# A helical minibinder against an ester cyclase

The target is an ester cyclase from Chloroflexota, possibly a single domain of the full protein. Its site centres on a face of strands carrying A80, R82, Q108, I110, W122 and N124. Beside these lie a helix with S127, L128 and L131, and loops that include P39 and M94.

Target sequence: MSVEQNKTIVRRYLEEAVSKGSMSAIETYVSRDIVFTSPYTPQPINGIEGFKQMIGMLHTAFPDLKIHEEDALCEGNTVATRWFATGTHQGDFMGHKPSGRHFKISGQSIYRIKDGKIVEGWVNDDSLGMLQQLGIIPMSS

Our binder has 78 residues and meets the site mainly through its second and third helices.

Starting binder: RDRLGEEMERFPEDFARGLMSMEDLIDLHRRVNRRAQRNFDKIVRNPGSEEAREAFREYARANQKVTAARFAMLEEAQ

This is the structural model for those sequences.
Amino acid sequence: MSVEQNKTIVRRYLEEAVSKGSMSAIETYVSRDIVFTSPYTPQPINGIEGFKQMIGMLHTAFPDLKIHEEDALCEGNTVATRWFATGTHQGDFMGHKPSGRHFKISGQSIYRIKDGKIVEGWVNDDSLGMLQQLGIIPMSS
Amino acid sequence: RDRLGEEMERFPEDFARGLMSMEDLIDLHRRVNRRAQRNFDKIVRNPGSEEAREAFREYARANQKVTAARFAMLEEAQ
Repeated sequence: MSVEQNKTIVRRYLEEAVSKGSMSAIETYVSRDIVFTSPYTPQPINGIEGFKQMIGMLHTAFPDLKIHEEDALCEGNTVATRWFATGTHQGDFMGHKPSGRHFKISGQSIYRIKDGKIVEGWVNDDSLGMLQQLGIIPMSS
Repeated sequence: RDRLGEEMERFPEDFARGLMSMEDLIDLHRRVNRRAQRNFDKIVRNPGSEEAREAFREYARANQKVTAARFAMLEEAQ
């Protein structure tokens, strides 16, 4: 697949699977055998069903979650993206009652693409900043 | 030599033994996350290079520790 096709797959995935939380978009862009490392699960996710559960949990907590892609690079079948995420804490998040607070955090991801689907992914974001903005953890020392 | 790397390896045991405060967890998370971000920058600066491949391995490792520290902070806050 071309560099532009791989970048388009990732852009569509971020818009439809992550921001909109569409389960059909997950099946379109995510491999059934996905291995995904995320700050939102304690262990890497193995398989598309665990991936759907993670997205569902995020959208329960943040129904207006949105990923704003800023930049993307592609080398072979690897796509690297830089983005920021926004959301409002409107549901349970990891045992914490909704605070109604907004967050905005920067993040970055690396994806491996095979046969038009994401087969591996790694996410890094400002998880600490998120927890502080939501009031779950005190502001820094 | 790599003091942060050693601290990252020791972290699960230190946390399990009750040796890490919320401040320690915040500091560890912040430092490991900066390492992850620096390695991401190396990957994108010269993709396909051997430096990028090495940086990718360190990026993935650092992300695991950032995640572990986040969950330790959530547990400590409960």

All the structures and effects on binding here come from prediction, so treat them as plausible estimates, since nothing has been measured. Each candidate edits the binder and is compared with the baseline, the best design up to that point.

## Around the target's W122 and N124

We begin with A60I, and predicted affinity is far lower. The alanine, on helix 3, only grazes the target's W122, and with isoleucine there the binder has no reliable placement. A branched side chain may need more room than this spot offers. We keep the starting design.

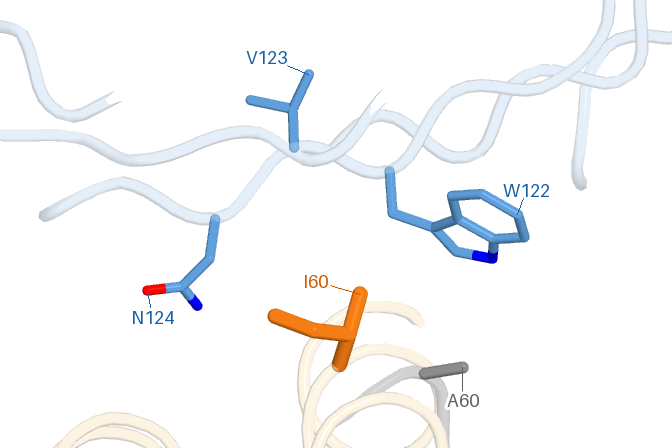
A60I near the target's W122, V123 and N124, with the old side chain in gray, the new one in orange and target residues in blue. In every panel, a dashed line is a polar contact in that particular model; the text follows the consensus of the predictions, so the two can differ.

The next candidate pairs E23S with G48Y, and the modelled interface deteriorates sharply. The glutamate on helix 2 just reaches the target's S141, while the loop glycine brushes the target's E75. After the edits, the docking becomes uncertain. Glycine allows backbone turns that tyrosine makes poorly, so the loop may suffer, but we cannot separate the two edits.

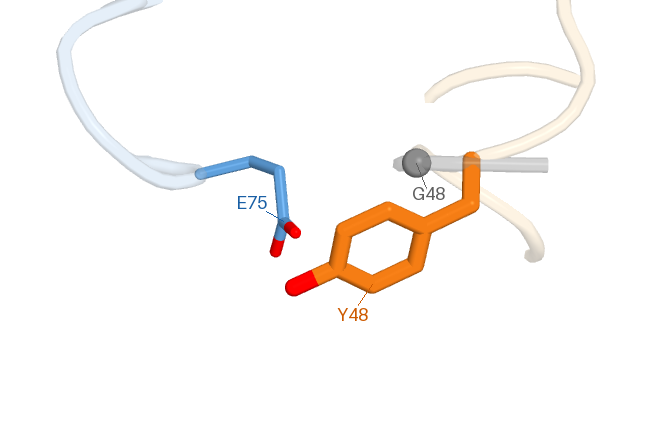
G48Y with the target's E75.

Now take Y59N, on helix 3. It is predicted to stabilize the complex greatly. The tyrosine makes only a glancing contact with the target's N124, whereas the asparagine hydrogen-bonds to it. Elsewhere, the backbones of binder residues F56 and A60 also gain hydrogen bonds to the target's N124, and the binder's R53 gains one to the backbone of the target's E75. Perhaps replacing a bulky ring with a short amide lets the whole helix settle against the strands. This becomes our baseline.

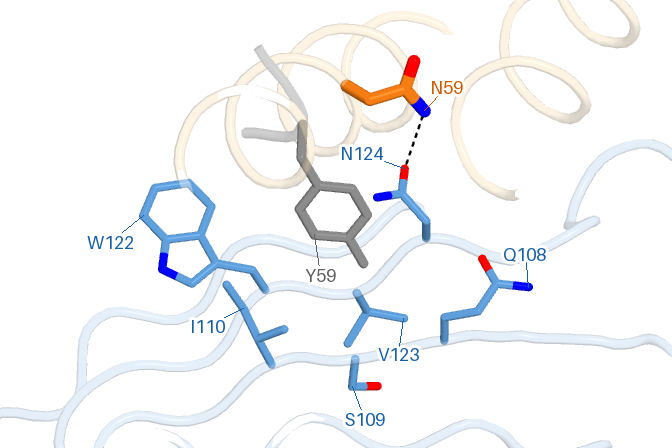
Y59N among the target's Q108, I110, W122 and N124.

## The binder's helix 2 and its surroundings

With L28F and K65E together, the modelled interaction gets stronger. Neither position, on helix 2 and helix 3 respectively, keeps steady contact with the target before or after. The binder actually loses the hydrogen bond from N59 to the target's N124, along with the packing of its I26 on the target's L128 and its A60 on the target's W122. The contacts do not explain this gain. Both edits go forward into the baseline.

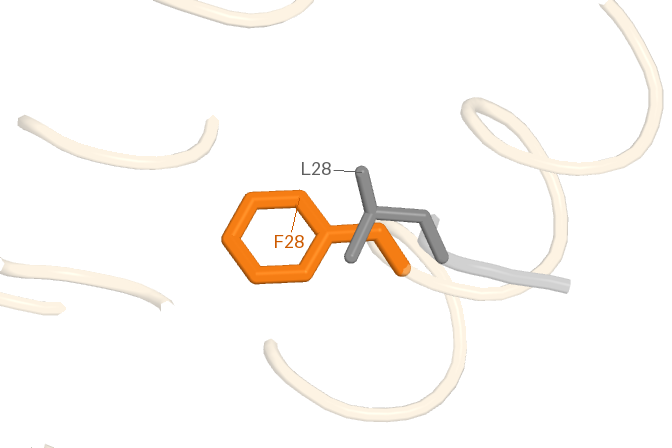
L28F, with no target residue close enough to be drawn.

E23Q combined with A36F is predicted to be very harmful. Both lie on helix 2, where E23 has no lasting contact in this baseline and A36 rests against the target's N124. The candidate finds no convincing position on the target. A phenyl ring in place of a methyl group could crowd that asparagine, although the edits are not tested separately.

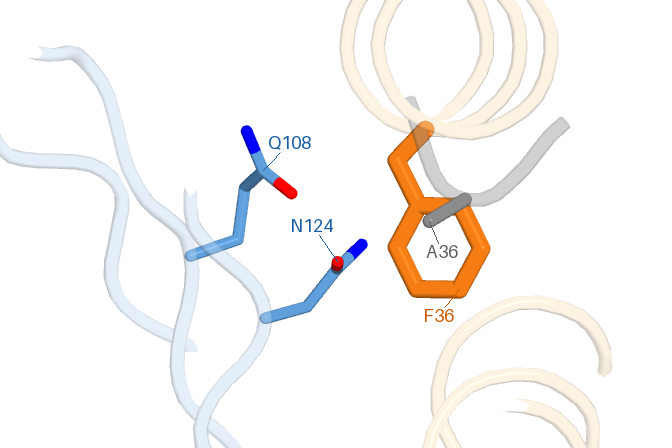
A36F beside the target's Q108 and N124.

Further along helix 2 come Q37H and D41W, and predicted affinity is much lower. The glutamine lightly touches the target's S106 and Q108, and the aspartate sits at the edge of the target's R82. We have no trustworthy arrangement for the edited complex. The pair introduces two rigid rings and removes a negative charge near an arginine, and either change could matter. The baseline stands.

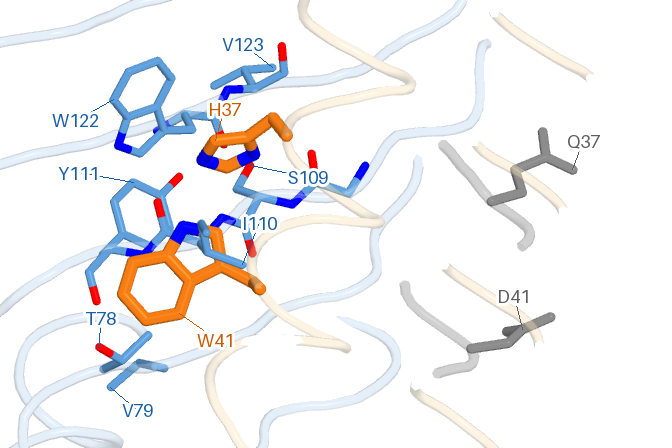
Q37H and D41W, with target residues including Q108, I110 and W122.

## The binder's helix 3 against the strands

We return to position 60 with A60Q, which is predicted to destabilize the complex severely. In the baseline, the alanine's backbone hydrogen-bonds to the target's N124, so the helix lies very close to the strand. With glutamine, the binding position is unresolved. Polar glutamine and nonpolar isoleucine fare alike, which suggests that size is the problem.

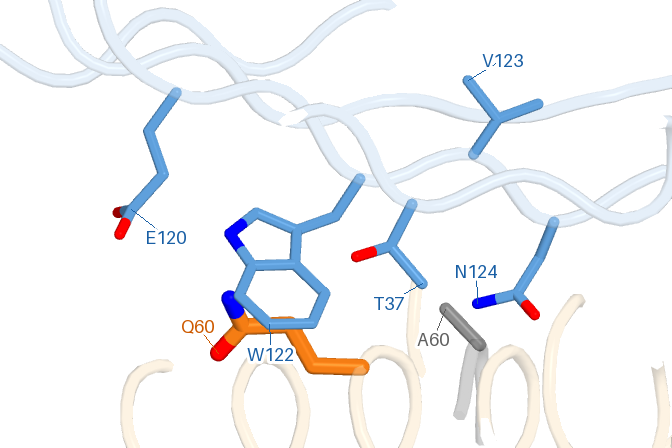
A60Q near the target's T37, W122 and N124.

Next are F56L and A60D, and the modelled interaction gets far weaker. The phenylalanine spreads across the target's Q108, S109, I110, W122 and N124, and both binder positions make backbone hydrogen bonds to that asparagine. No dependable complex emerges. We have removed a broad ring and put a charge into a tight spot, and this candidate cannot tell us which costs more.

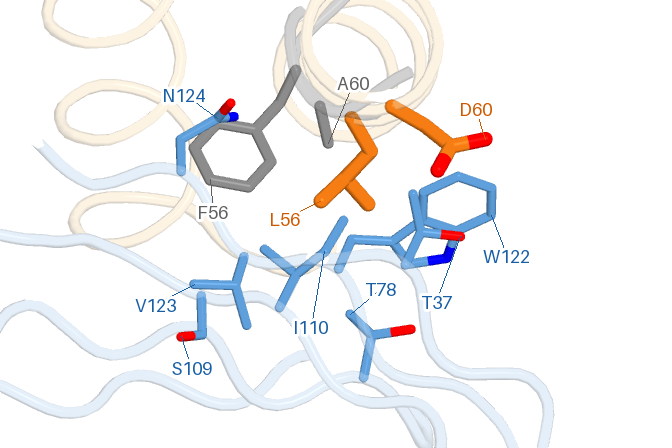
F56L and A60D against the target's I110, W122 and N124.

What about F56L alone? Predicted affinity is again far lower. The ring's wide contact with the strands gives way to a binder with no settled position, so this edit is sufficient for a large predicted loss. Leucine is hydrophobic too, but its short, forked shape presumably fits the shallow surface poorly.

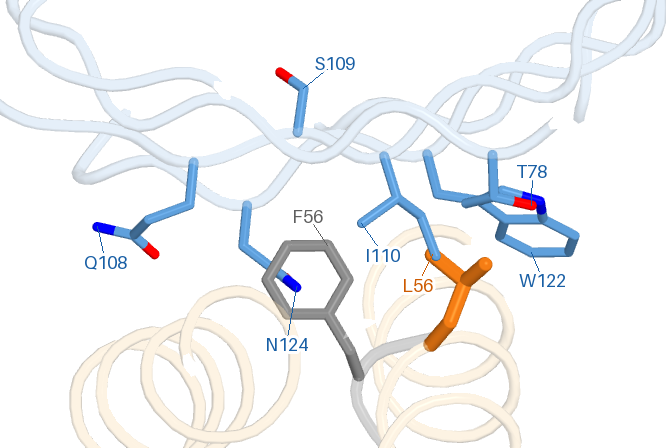
F56L with the target's Q108, I110, W122 and N124.

When F40D joins F56Y, the modelled interface deteriorates badly. The binder's F40, on helix 2, normally covers the target's A80, T81, R82 and Q108, close to the patch under the binder's F56. The new docking is too uncertain to interpret. Aspartate gives up that nonpolar cover, and tyrosine adds a hydroxyl that may have no partner. Either could be responsible.

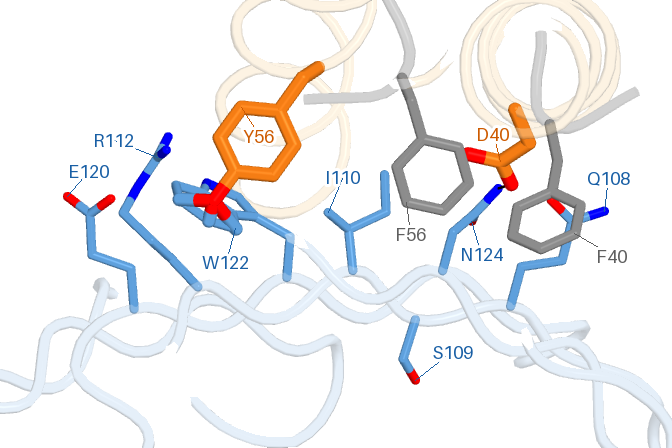
F56Y and F40D, with target residues including Q108, I110 and W122.

The combination of R53A and F56L is predicted to be highly harmful. The arginine hydrogen-bonds to the backbone of the target's E75 and lies along the target's T78 and I110, which alanine is too short to do. The binder again lacks a clear placement. Since F56L has that effect alone, we learn little about R53A.

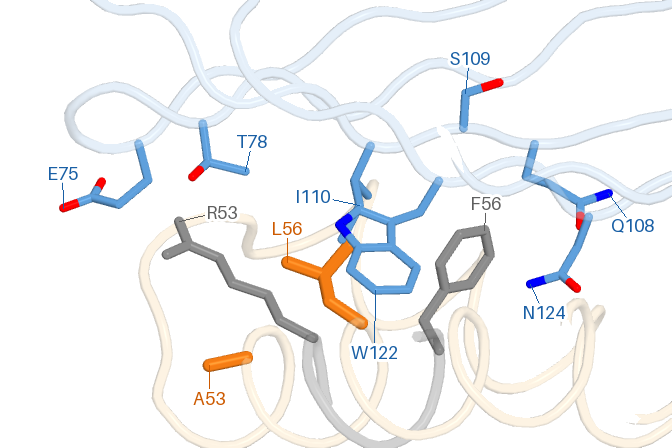
F56L and R53A near the target's E75, T78, I110 and W122.

For F56L with Q64R, the modelled interaction is much weaker. The binder's Q64 nestles into the target's stretch from T37 to P44, hydrogen-bonding to the backbones of S38, T41 and Q43 and to the T41 side chain. An amide both donates and accepts hydrogen bonds, while arginine's side chain only donates. That looks a poor exchange, but F56L could by itself account for the unsettled complex. We stay with the same baseline.

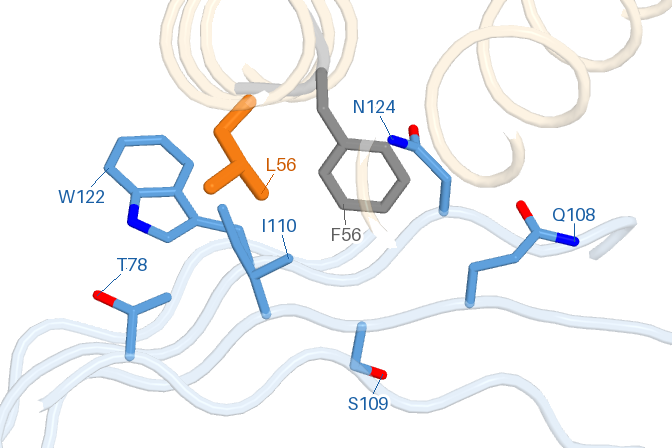
F56L beside the target's Q108, I110, W122 and N124.

## The flanking helix and loops, and the strands between

R53D together with F71L is predicted to destabilize the complex heavily. These positions sit toward opposite ends of helix 3, with R53 reaching the target's E75 and F71 leaning on the target's P42 and M94. No reliable docking remains. A short aspartate would lose arginine's reach and might repel the glutamate, though the smaller side chain at 71 could also contribute.

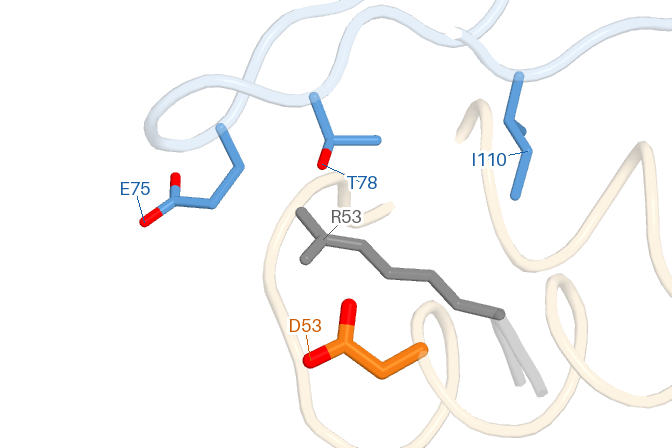
R53D with the target's E75, T78 and I110.

Now we pair F40W with F71L, and predicted affinity is far lower. The original rings cover the target's strands around A80 and its loops at P42 and M94, and without them the binder's position is doubtful. Tryptophan may be too large for the first patch. However, this candidate shares F71L with the previous one, so the cause stays open.

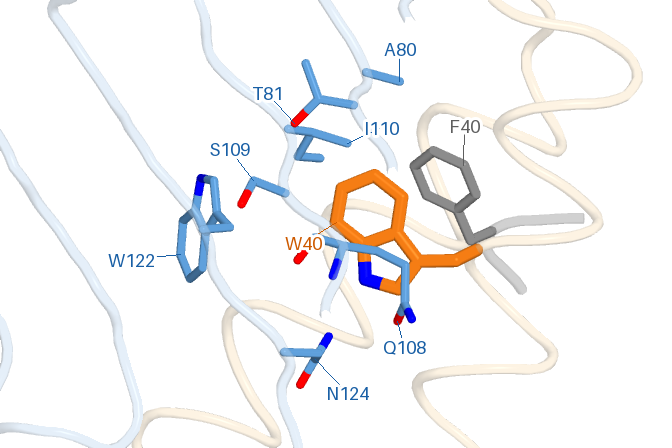
F40W near the target's A80, T81 and Q108.

With N46H and R70L, the modelled interface improves. Loop position 46 stays clear of the target with either side chain. On helix 3, R70 rests on the target's L131, and leucine keeps that contact while adding the target's I137. Meanwhile, the binder's I26 shifts from the target's I137 to its L128, and the binder's H29 gains a hydrogen bond to the target's S127. Hydrogen bonds from the binder's R30 and F56 backbone are lost. Leucine plausibly suits this greasy patch better than a charged group does, but neither edit is isolated. We carry both forward as the new baseline.

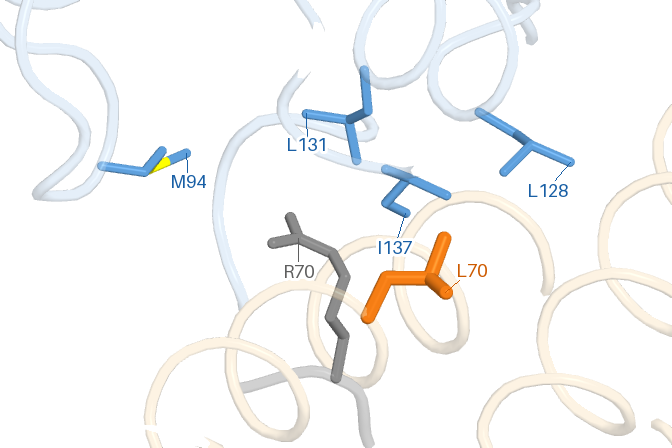
R70L among the target's M94, L128, L131 and I137.

Q37L with F56M leaves predicted affinity about the same. Leucine skims the target's Q108 just as glutamine does. Methionine keeps the target's S109 and I110 and reaches its A80, but gives up its Q108, W122 and N124. Elsewhere, the binder's F40 and I43 pick up the target's L73, while the binder's D41 loses a salt bridge to the target's R82. These exchanges seem to balance, and we keep the baseline.

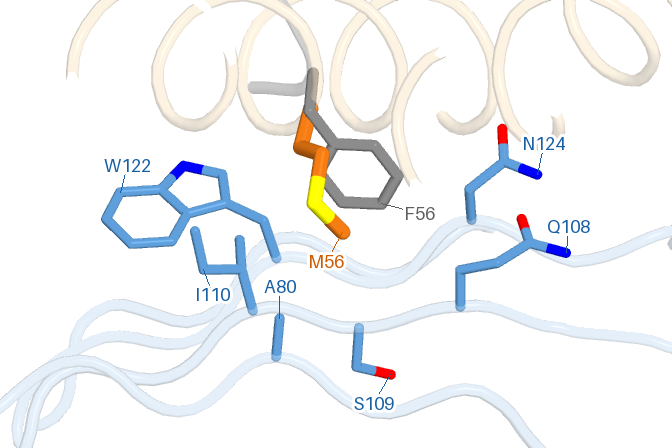
F56M with the target's A80, S109, I110 and W122.

On its own, F40L is predicted to be harmless. Leucine retains the target's R82 and Q108 while releasing its A80 and T81, and the salt bridge from the binder's D41 disappears. A smaller nonpolar side chain apparently covers enough here, but it offers no advantage and is not adopted.

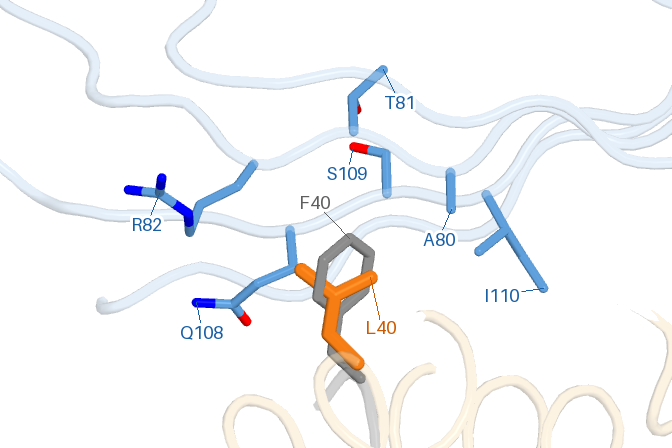
F40L against the target's A80, T81, R82 and Q108.

With F56M alone, the modelled interaction is essentially unchanged. Methionine touches less than the ring does, lying on the target's Q108 and I110, and its backbone hydrogen-bonds to the target's N124. Its flexible, unbranched chain may adapt where leucine cannot, although leucine was tried on an earlier baseline. We retain phenylalanine.

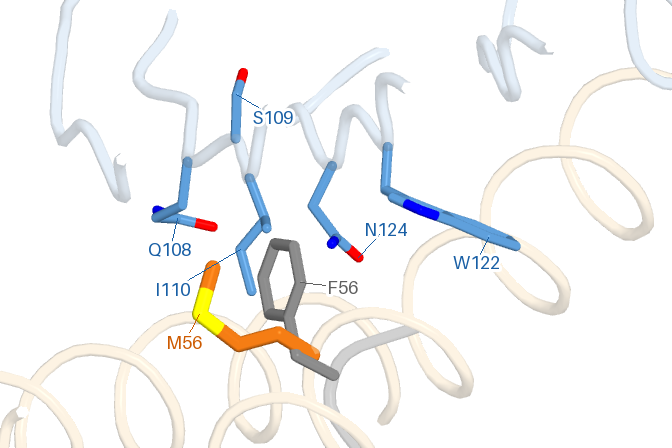
F56M beside the target's Q108, I110, W122 and N124.

The single edit F71L is predicted to be neutral. Phenylalanine now contacts the target's F93, M94 and L131, and leucine holds on to all but F93. This points toward R53D and F40W as the causes of the earlier losses, with the caution that the baseline has changed since. F71 stays.

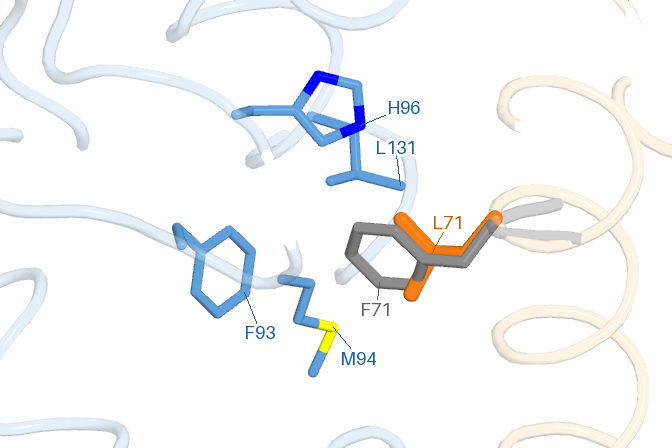
F71L among the target's F93, M94, H96 and L131.

## What this surface asks of a binder

The best design overall carries L28F, N46H, Y59N, K65E and R70L. Its predicted affinity is far higher than at the start, and its interface is modelled with confidence.

Final binder: RDRLGEEMERFPEDFARGLMSMEDLIDFHRRVNRRAQRNFDKIVRHPGSEEAREAFRENARANQEVTAALFAMLEEAQ

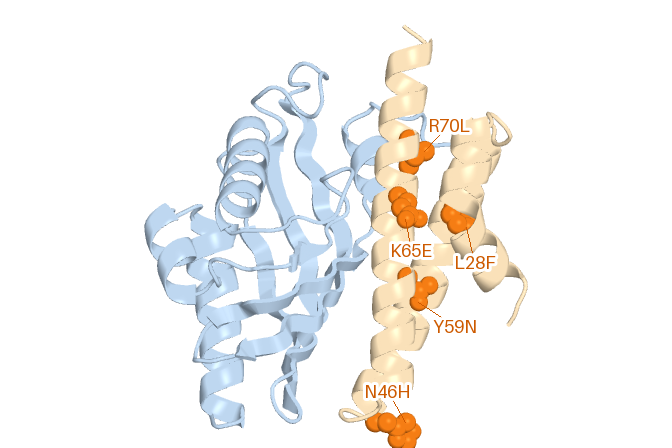
The whole final complex, with the target in pale blue, the binder in pale orange and side chains that differ from the start as orange spheres.

The predictions favor a close fit against the target's W122 and N124. That means alanine at binder position 60, and asparagine over tyrosine at 59, even though its hydrogen bond does not persist. They favor phenylalanine or methionine at 56 on the target's strands, and phenylalanine or leucine at 40 beside the target's R82 and Q108. Toward the target's M94, L131 and I137, they favor nonpolar side chains, with phenylalanine or leucine at 71 and probably leucine at 70.

Polar contacts surround this packing. The binder's H29 hydrogen-bonds to the target's S127, its N33 to the target's N124, its R53 to the backbone of the target's E75, and its Q64 to the target's loop around T41. The binder's D41 pairs with the target's R82. These look worth preserving, although none is tested alone.

The predictions argue most directly against larger side chains at binder position 60 and leucine at 56. On the less certain evidence of paired edits, they also discourage aspartate at 40 or 53 and bulky rings such as phenylalanine at 36 or tryptophan at 40.